User: The target is arsenate reductase from Lactobacillaceae.

Target sequence: MLKFYYNANTPSKRKAIKWLDEQEIEYEVRNINFKPLDEEEITHIMHLSTEGTDQIVSKRSKVMKQLNVALSKLSFNGLVKLIKENQGILKSPILIDDDKLMTGFDSEQAGMFIPPKKRRLEMRSLLSRLIVNDPLLN

Starting binder sequence: MTEEEARRLYLRAAKLIGKEEKKFTKEDIIEGLYKVLKVIKRYSDDEVAKEFEDIWEDFAEKAKDANKKEAVKILKKLIKELEQ

Structure prediction before any mutation:
Amino acid sequence: MLKFYYNANTPSKRKAIKWLDEQEIEYEVRNINFKPLDEEEITHIMHLSTEGTDQIVSKRSKVMKQLNVALSKLSFNGLVKLIKENQGILKSPILIDDDKLMTGFDSEQAGMFIPPKKRRLEMRSLLSRLIVNDPLLN
Amino acid sequence: MTEEEARRLYLRAAKLIGKEEKKFTKEDIIEGLYKVLKVIKRYSDDEVAKEFEDIWEDFAEKAKDANKKEAVKILKKLIKELEQ
């Protein structure tokens, strides 16, 4: 199940929701200001991040500047606790499933959340408009 | 299939894929165009088949080394070249 976490109603959040709805992708939305992420959920985000804190923490956020903390000096558990206690520092939105993560909204990368079977059917349908009854495409 | 017919088919395929690119990974795009190449090769002589095989291979090599955003730019450039 695709999870959609947000902490603010940004233009990126609105674009992502619109895109998911247009693609008819099933997702669960969660405002983390009202239902905060737990340690397991934060750990999952951290494990999927390919760029570490640069991908998941908004270093320019007001909260992050007030904390005045060198993220690179924190242990893994220290970072989990920091995020748990200050979830406003997370980039928003966060799109995550079992094995994929996107922070913010990048329409060119978002296709990874479309199921592979659906993407293959979409391509087959698209190309069938050009090449009717070709067994190589069916 | 004449070269002109093959060019028109490949161009239409590239345009349709480009219009819907947000639904696809770059790998889906490469494979989608390969399917069109297979149809072209099936119904064309060796000269036309080779021409479009070269076009597809050039796209695939450039796109494999690129991220999705750049691969879409390469596809749009190919579309413009085919329209000429």
């Amino acid at each position: 199940m695709l999870k959609f976490y947000y902490n603010a109603n940004t233009p990126s959040k609105r674009k992502a929701i619109k895109w998911l709805d247009e693609q008819e992708i099933e997702y669960e939305v969660r405002n983390i200001n009202f239902k905060p992420l737990d340690e397991e959920e934060i750990t999952h985000i951290m494990h999927l991040s390919t760029e570490g804190t640069d991908q998941i923490v908004s270093k320019r956020s007001k909260v992050m500047k007030q904390l005045n903390v060198a993220l690179s000096k924190l242990s893994f558990n220290g970072l989990v606790k920091l995020i748990k206690e200050n979830q406003g520092i997370l980039k928003s939105p966060i799109l995550i499933d079992d094995d994929k993560l996107m922070t913010g909204f990048d329409s060119e990368q978002a296709g990874m959340f479309i199921p592979p079977k659906k993407r293959r059917l979409e391509m087959r349908s698209l190309l069938s408009r050009l090449i009717v009854n070709d067994p190589l495409l069916n | 299939m004449t070269e002109e017919e093959a060019r028109r088919l490949y161009l239409r395929a590239a345009k349709l894929i480009g219009k819907e690119e947000k639904k696809f990974t770059k790998e889906d795009i490469i494979e989608g165009l390969y399917k069109v190449l297979k149809v072209i090769k099936r119904y064309s002589d060796d000269e036309v088949a080779k021409e479009f095989e070269d076009i597809w291979e050039d796209f695939a090599e450039k796109a494999k080394d690129a991220n999705k955003k750049e691969a879409v730019k390469i596809l749009k450039k190919l579309i413009k070249e085919l329209e000429q």

Reply: All structures and binding effects discussed here are computed by a model, and none is an experimental measurement.

User: What does F24V do in the binder?

Reply: It is expected to hurt. The substitution replaces an aromatic ring in a loop with a small branched side chain. Neither version can be placed reliably on the target, so contacts cannot explain the difference. The starting design remains the reference, the best so far.

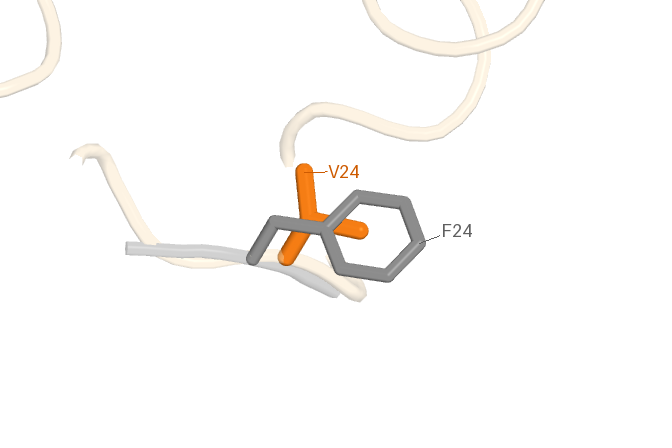
Binder substitution F24V, with the old binder laid onto the new pose, shows the old side chain in gray and the new in orange, with no target residue near enough to appear in blue. Each close-up shows one of several predicted models, with close polar atoms joined by dashes; only those that persist from model to model count as bonds in the text.

User: What about L9E, in the first helix?

Reply: The predicted effect is large and positive. With L9 the binder has no dependable placement, whereas E9 lies against the target's I131 and hydrogen-bonds to the backbone of I131 and V132. A carboxylate can accept hydrogen bonds from exposed backbone amides, as leucine cannot, and this probably anchors the helix. L9E becomes the reference.

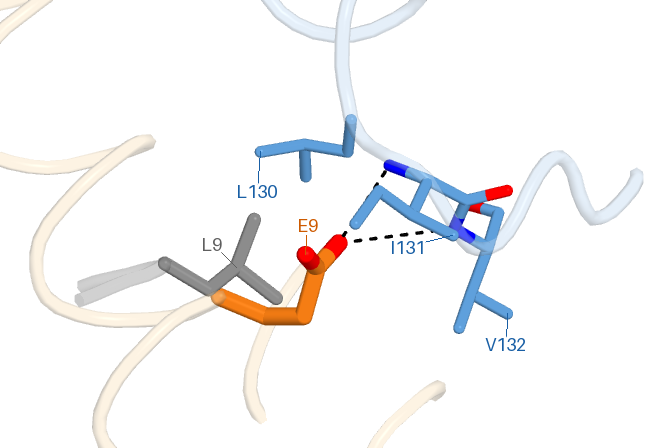
Binder substitution L9E is shown with target residues L130, I131 and V132.

User: How does K35E/K69H compare with that?

Reply: It underperforms in silico. In the second helix, K35 rests against the target's L137 and hydrogen-bonds to the backbone of N138, while E35 only grazes L127. In the fourth helix, H69 hydrogen-bonds to the target's E108, which K69 simply touches. The binder's I17 gains contact with L127, but E9 loses I131 and A13 loses L130. Neither substitution can be blamed alone, and neither is kept.

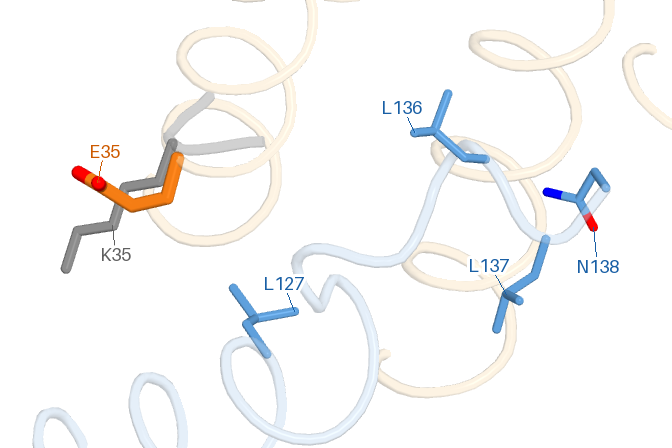
The K35E substitution of this pair appears with target residues L127, L136, L137 and N138.

User: And L16E, back in the first helix?

Reply: This is computed to be unfavorable. L16 sits against the target's R129, but E16 forms no salt bridge there and meets L126 and L130 instead. E9 loses its hydrogen bond to I131, and the binder's A13 and V36 both leave L130. A charge beside these leucines probably disturbs a nonpolar patch, so L16 stays.

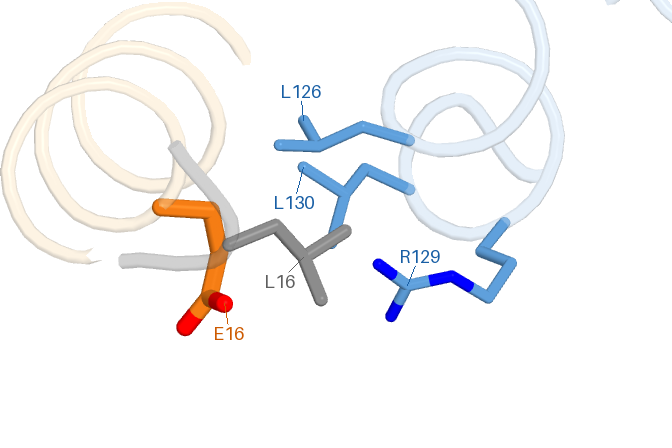
Binder substitution L16E is drawn with target residues L126, R129 and L130.

User: What happens with Y43N in the second helix?

Reply: The predicted effect is about neutral. Y43 lies against the target's V132 and D134 and hydrogen-bonds to D134. N43 keeps the hydrogen bond without that packing, and the binder's R42 also stops resting on D134. The ring therefore seems dispensable, at least while a polar group reaches D134. The reference is unchanged.

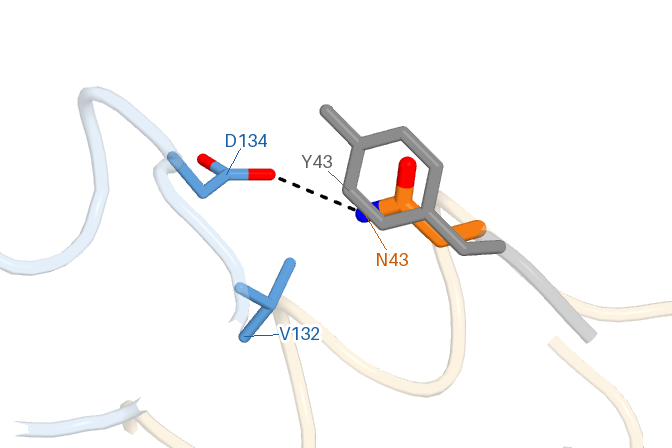
Binder substitution Y43N is shown beside target residues V132 and D134.

User: What does T25V do in the loop after the first helix?

Reply: It is expected to help. T25 touches the target's M112, and V25 keeps that contact while adding R119. Valine has nearly the shape of threonine, with a methyl in place of the hydroxyl, which likely suits methionine and the carbon stem of arginine better. The reference is now L9E/T25V.

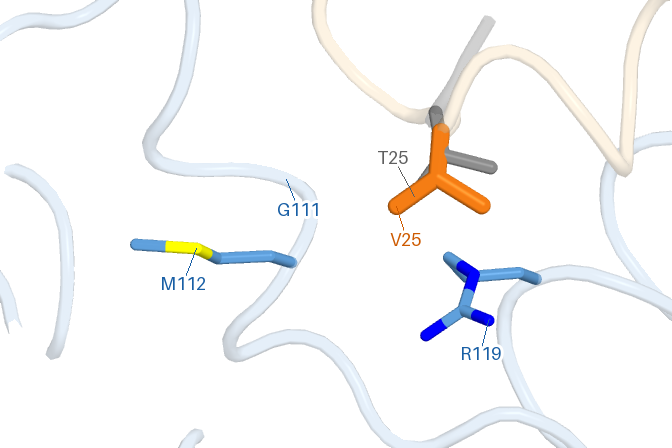
Binder substitution T25V appears with target residues G111, M112 and R119.

User: How does K35L fare?

Reply: It underperforms the reference in silico. L35 turns to the target's L127, giving up lysine's contact with L137 and its hydrogen bond to the N138 backbone. The binder's L16 also shifts from R129 to L126, and I17 gains L127. As with glutamate here, the hold on the target's tail disappears, suggesting that lysine's reach and amino group matter. K35 stays.

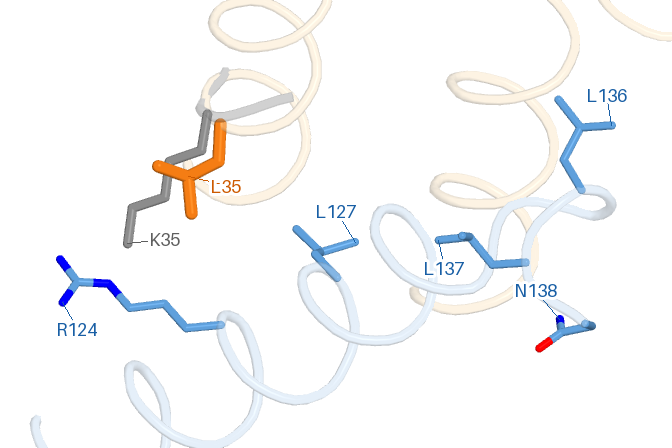
Binder substitution K35L is drawn with target residues R124, L127, L136, L137 and N138.

User: What about D28G, in the second helix?

Reply: The predicted effect is strongly negative. D28 rests against the target's R119 and forms a salt bridge with it, and with G28 the binder no longer docks convincingly. Glycine removes the charge and also tends to loosen helices, so either could contribute. D28 is retained.

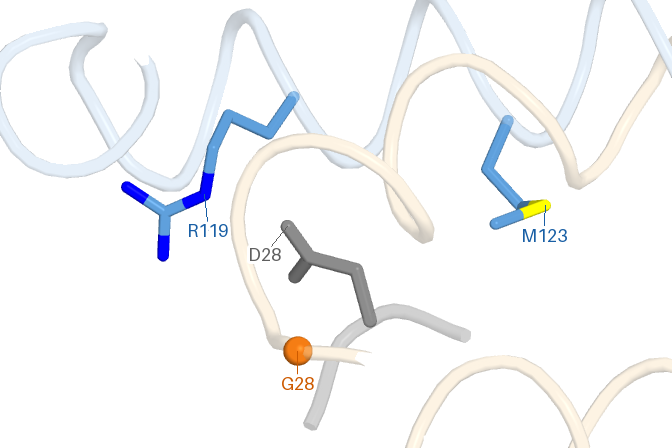
The D28G variant is laid onto the earlier design's pose, with target residues R119 and M123.

User: And E9I/V39F together?

Reply: The pair is computed to be highly unfavorable, leaving no reliable bound arrangement. Isoleucine cannot make the side-chain hydrogen bonds that E9 forms with the target's backbone. In the second helix, V39 nestles among the target's V132, D134, L136 and L137, where a phenyl ring may be too bulky. Their separate effects are unresolved, and both are dropped.

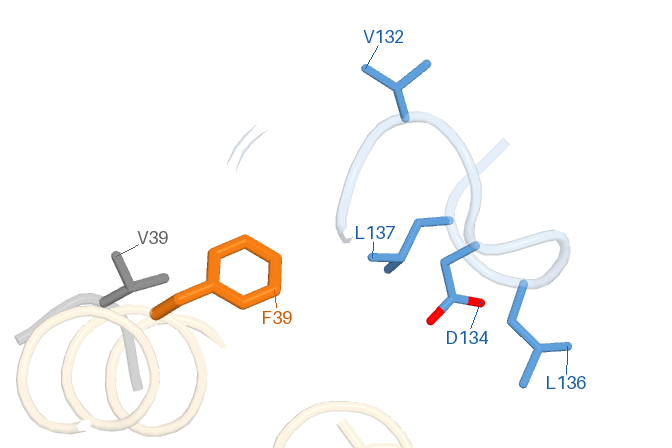
The V39F substitution of this pair is shown with target residues V132, D134, L136 and L137.

User: What does F24D do?

Reply: It is expected to hurt badly. In the reference, F24 lies across the target's R119, E122, M123 and L126, while the D24 variant has no trustworthy placement. Aspartate removes a broad nonpolar surface and could put a negative charge near E122. Since valine also fares worse here, the large ring itself probably matters. F24 stays.

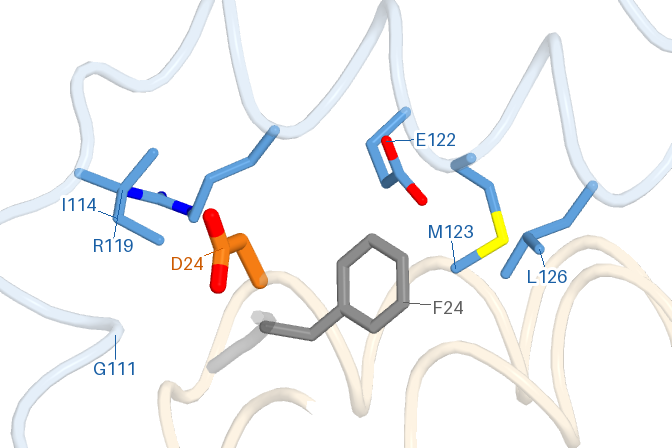
The F24D variant is laid onto the earlier design's pose, with target residues G111, I114, R119, E122, M123 and L126.

User: How does E9F/K35I turn out?

Reply: This variant underperforms in silico. F9 spreads over the target's L130, I131, D134 and L137 but makes none of glutamate's backbone hydrogen bonds. I35 trades L137 and N138 for L127. The binder's R12 also loses its hydrogen bond to the R129 backbone, and A13 leaves L130. The added nonpolar contact apparently fails to repay these losses, though the cost cannot be divided between the substitutions. Neither is carried forward.

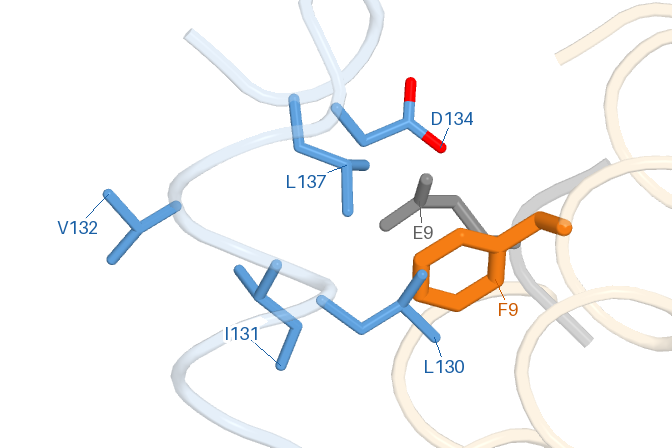
The E9F substitution of this pair appears with target residues L130, I131, V132, D134 and L137.

User: What about I17E/V25H?

Reply: The predicted effect is large and negative, and the binder's position becomes uncertain. In the reference, I17 of the first helix touches the target's M123, and V25 touches M112 and R119. Both substitutions put polar groups at these largely nonpolar contacts, so either or both could be responsible. The reference stands.

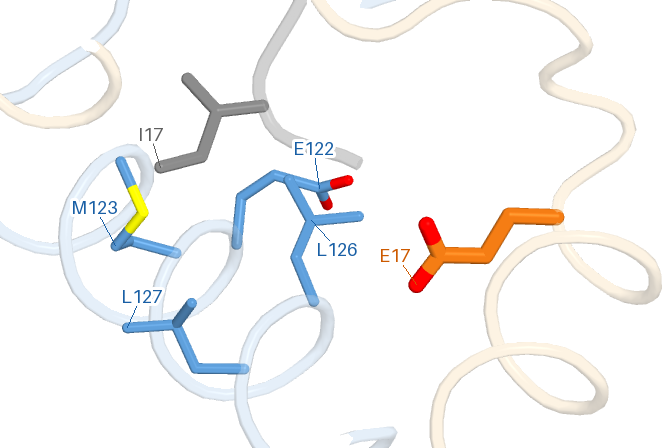
I17E is shown with the variant laid onto the earlier design's pose, beside target residues E122, M123, L126 and L127.

User: And V39I?

Reply: It is computed to be unfavorable. I39 keeps valine's contacts with the target's V132, D134 and L137 but loses L136. Hydrogen bonds from binder to target vanish too: E9 to V132, K35 to N138 and Y43 to D134. One extra carbon seems enough to displace the target's tail, which would also fit the result for the pair containing V39F. V39 is kept.

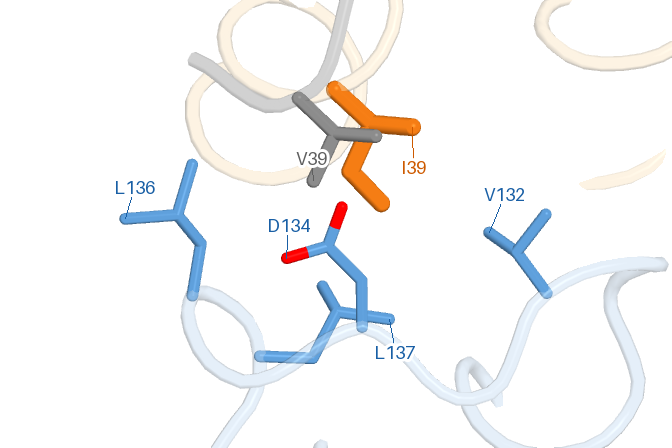
Binder substitution V39I is drawn with target residues V132, D134, L136 and L137.

User: What happens with D28E?

Reply: It is expected to hurt severely. D28 pairs with the target's R119, and although E28 carries the same charge, the variant finds no dependable docking position. Taken with the glycine result, this suggests that the site needs a carboxylate at aspartate's particular reach. D28 remains.

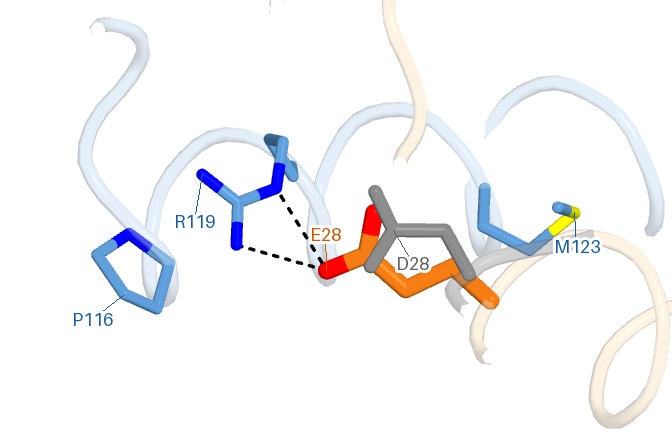
Binder substitution D28E is shown with target residues P116, R119 and M123.

User: How about E9D?

Reply: The predicted effect is negative. E9 hydrogen-bonds to the backbone of the target's I131 and V132, whereas D9 makes no lasting contact. The binder's A13 also loses L130, L16 loses R129, and K35 loses its bond to N138. Aspartate is probably too short, and the nonpolar residues tried here lack an acceptor, so E9 appears to supply both length and chemistry. It stays.

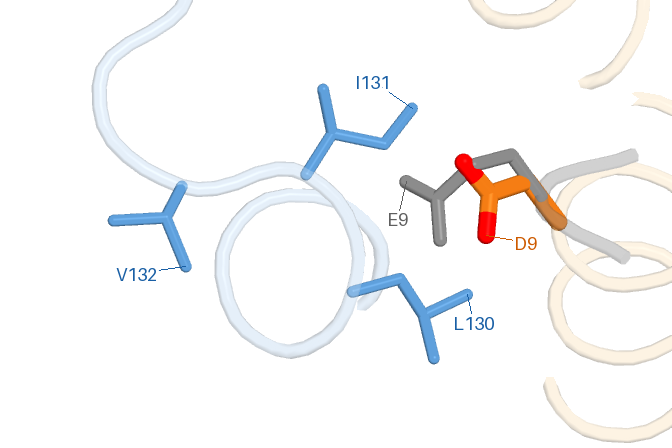
Binder substitution E9D appears with target residues L130, I131 and V132.

User: What does E21R/K77E do?

Reply: It outperforms the reference in silico. In the first helix, E21 has no persistent target contact, while R21 forms a salt bridge with the target's E108. The binder's L16 also gains L126. Position 77, in the fourth helix, stays off the interface with either residue. The salt bridge is a plausible cause, but no variant separates the substitutions. Both join the reference.

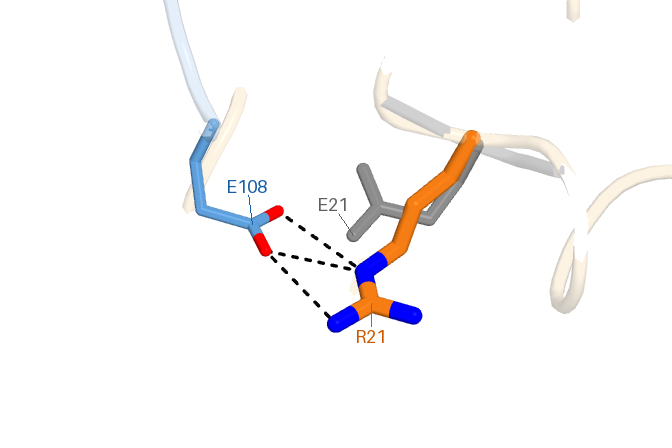
The E21R substitution of this pair is drawn with target residue E108.

User: And L16Q?

Reply: This is computed to be very unfavorable. L16 now lies against the target's L126 and R129, and with Q16 the binder cannot be placed with confidence. Glutamine is uncharged, so together with L16E this points to a need for a nonpolar side chain, though the contacts do not explain why this loss is larger. L16 is retained.

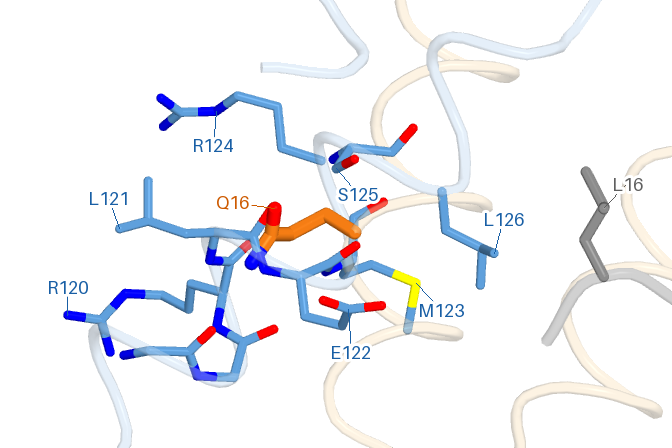
The L16Q variant is laid onto the earlier design's pose, with target residues K118 through L126.

User: Which design is best overall?

Reply: L9E/E21R/T25V/K77E, which far outperforms the start in silico and has a confidently predicted interface.

Final binder sequence: MTEEEARREYLRAAKLIGKERKKFVKEDIIEGLYKVLKVIKRYSDDEVAKEFEDIWEDFAEKAKDANKKEAVKILKELIKELEQ

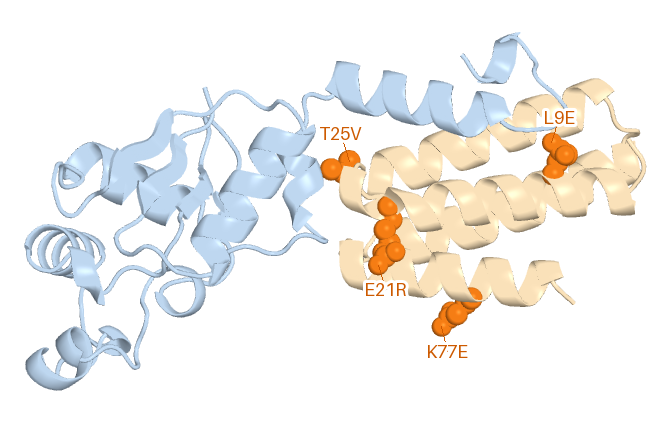
The whole final complex shows the target in pale blue and the binder in pale orange, with side chains that differ from the start as orange spheres.

User: What does this target want from a binder?

Reply: The predictions favor nonpolar cover for the target's M123, L126, L127 and L130, supplied by the binder's A13, L16, I17, F24 and V36. They favor leucine at 16 and a large ring at 24, with valine at 25 against M112 and R119 and a compact valine at 39 against the target's tail.

Around this core, they favor polar side chains of the right length: glutamate at 9 for the backbone of I131 and V132, aspartate at 28 for R119, and lysine at 35 for the backbone of N138. In the final model, the binder's R21, K23 and R42 also pair with the target's E108, E122 and D134, respectively, though none is tested alone. Position 43 tolerates either tyrosine or asparagine as a partner for D134.

The predictions argue against polar residues at 16 or 24, extra bulk at 39, and trading the hydrogen bonds at 9 or 35 for nonpolar contact. Even swaps between aspartate and glutamate are best avoided at 9 and 28, where keeping the charge does not preserve predicted binding.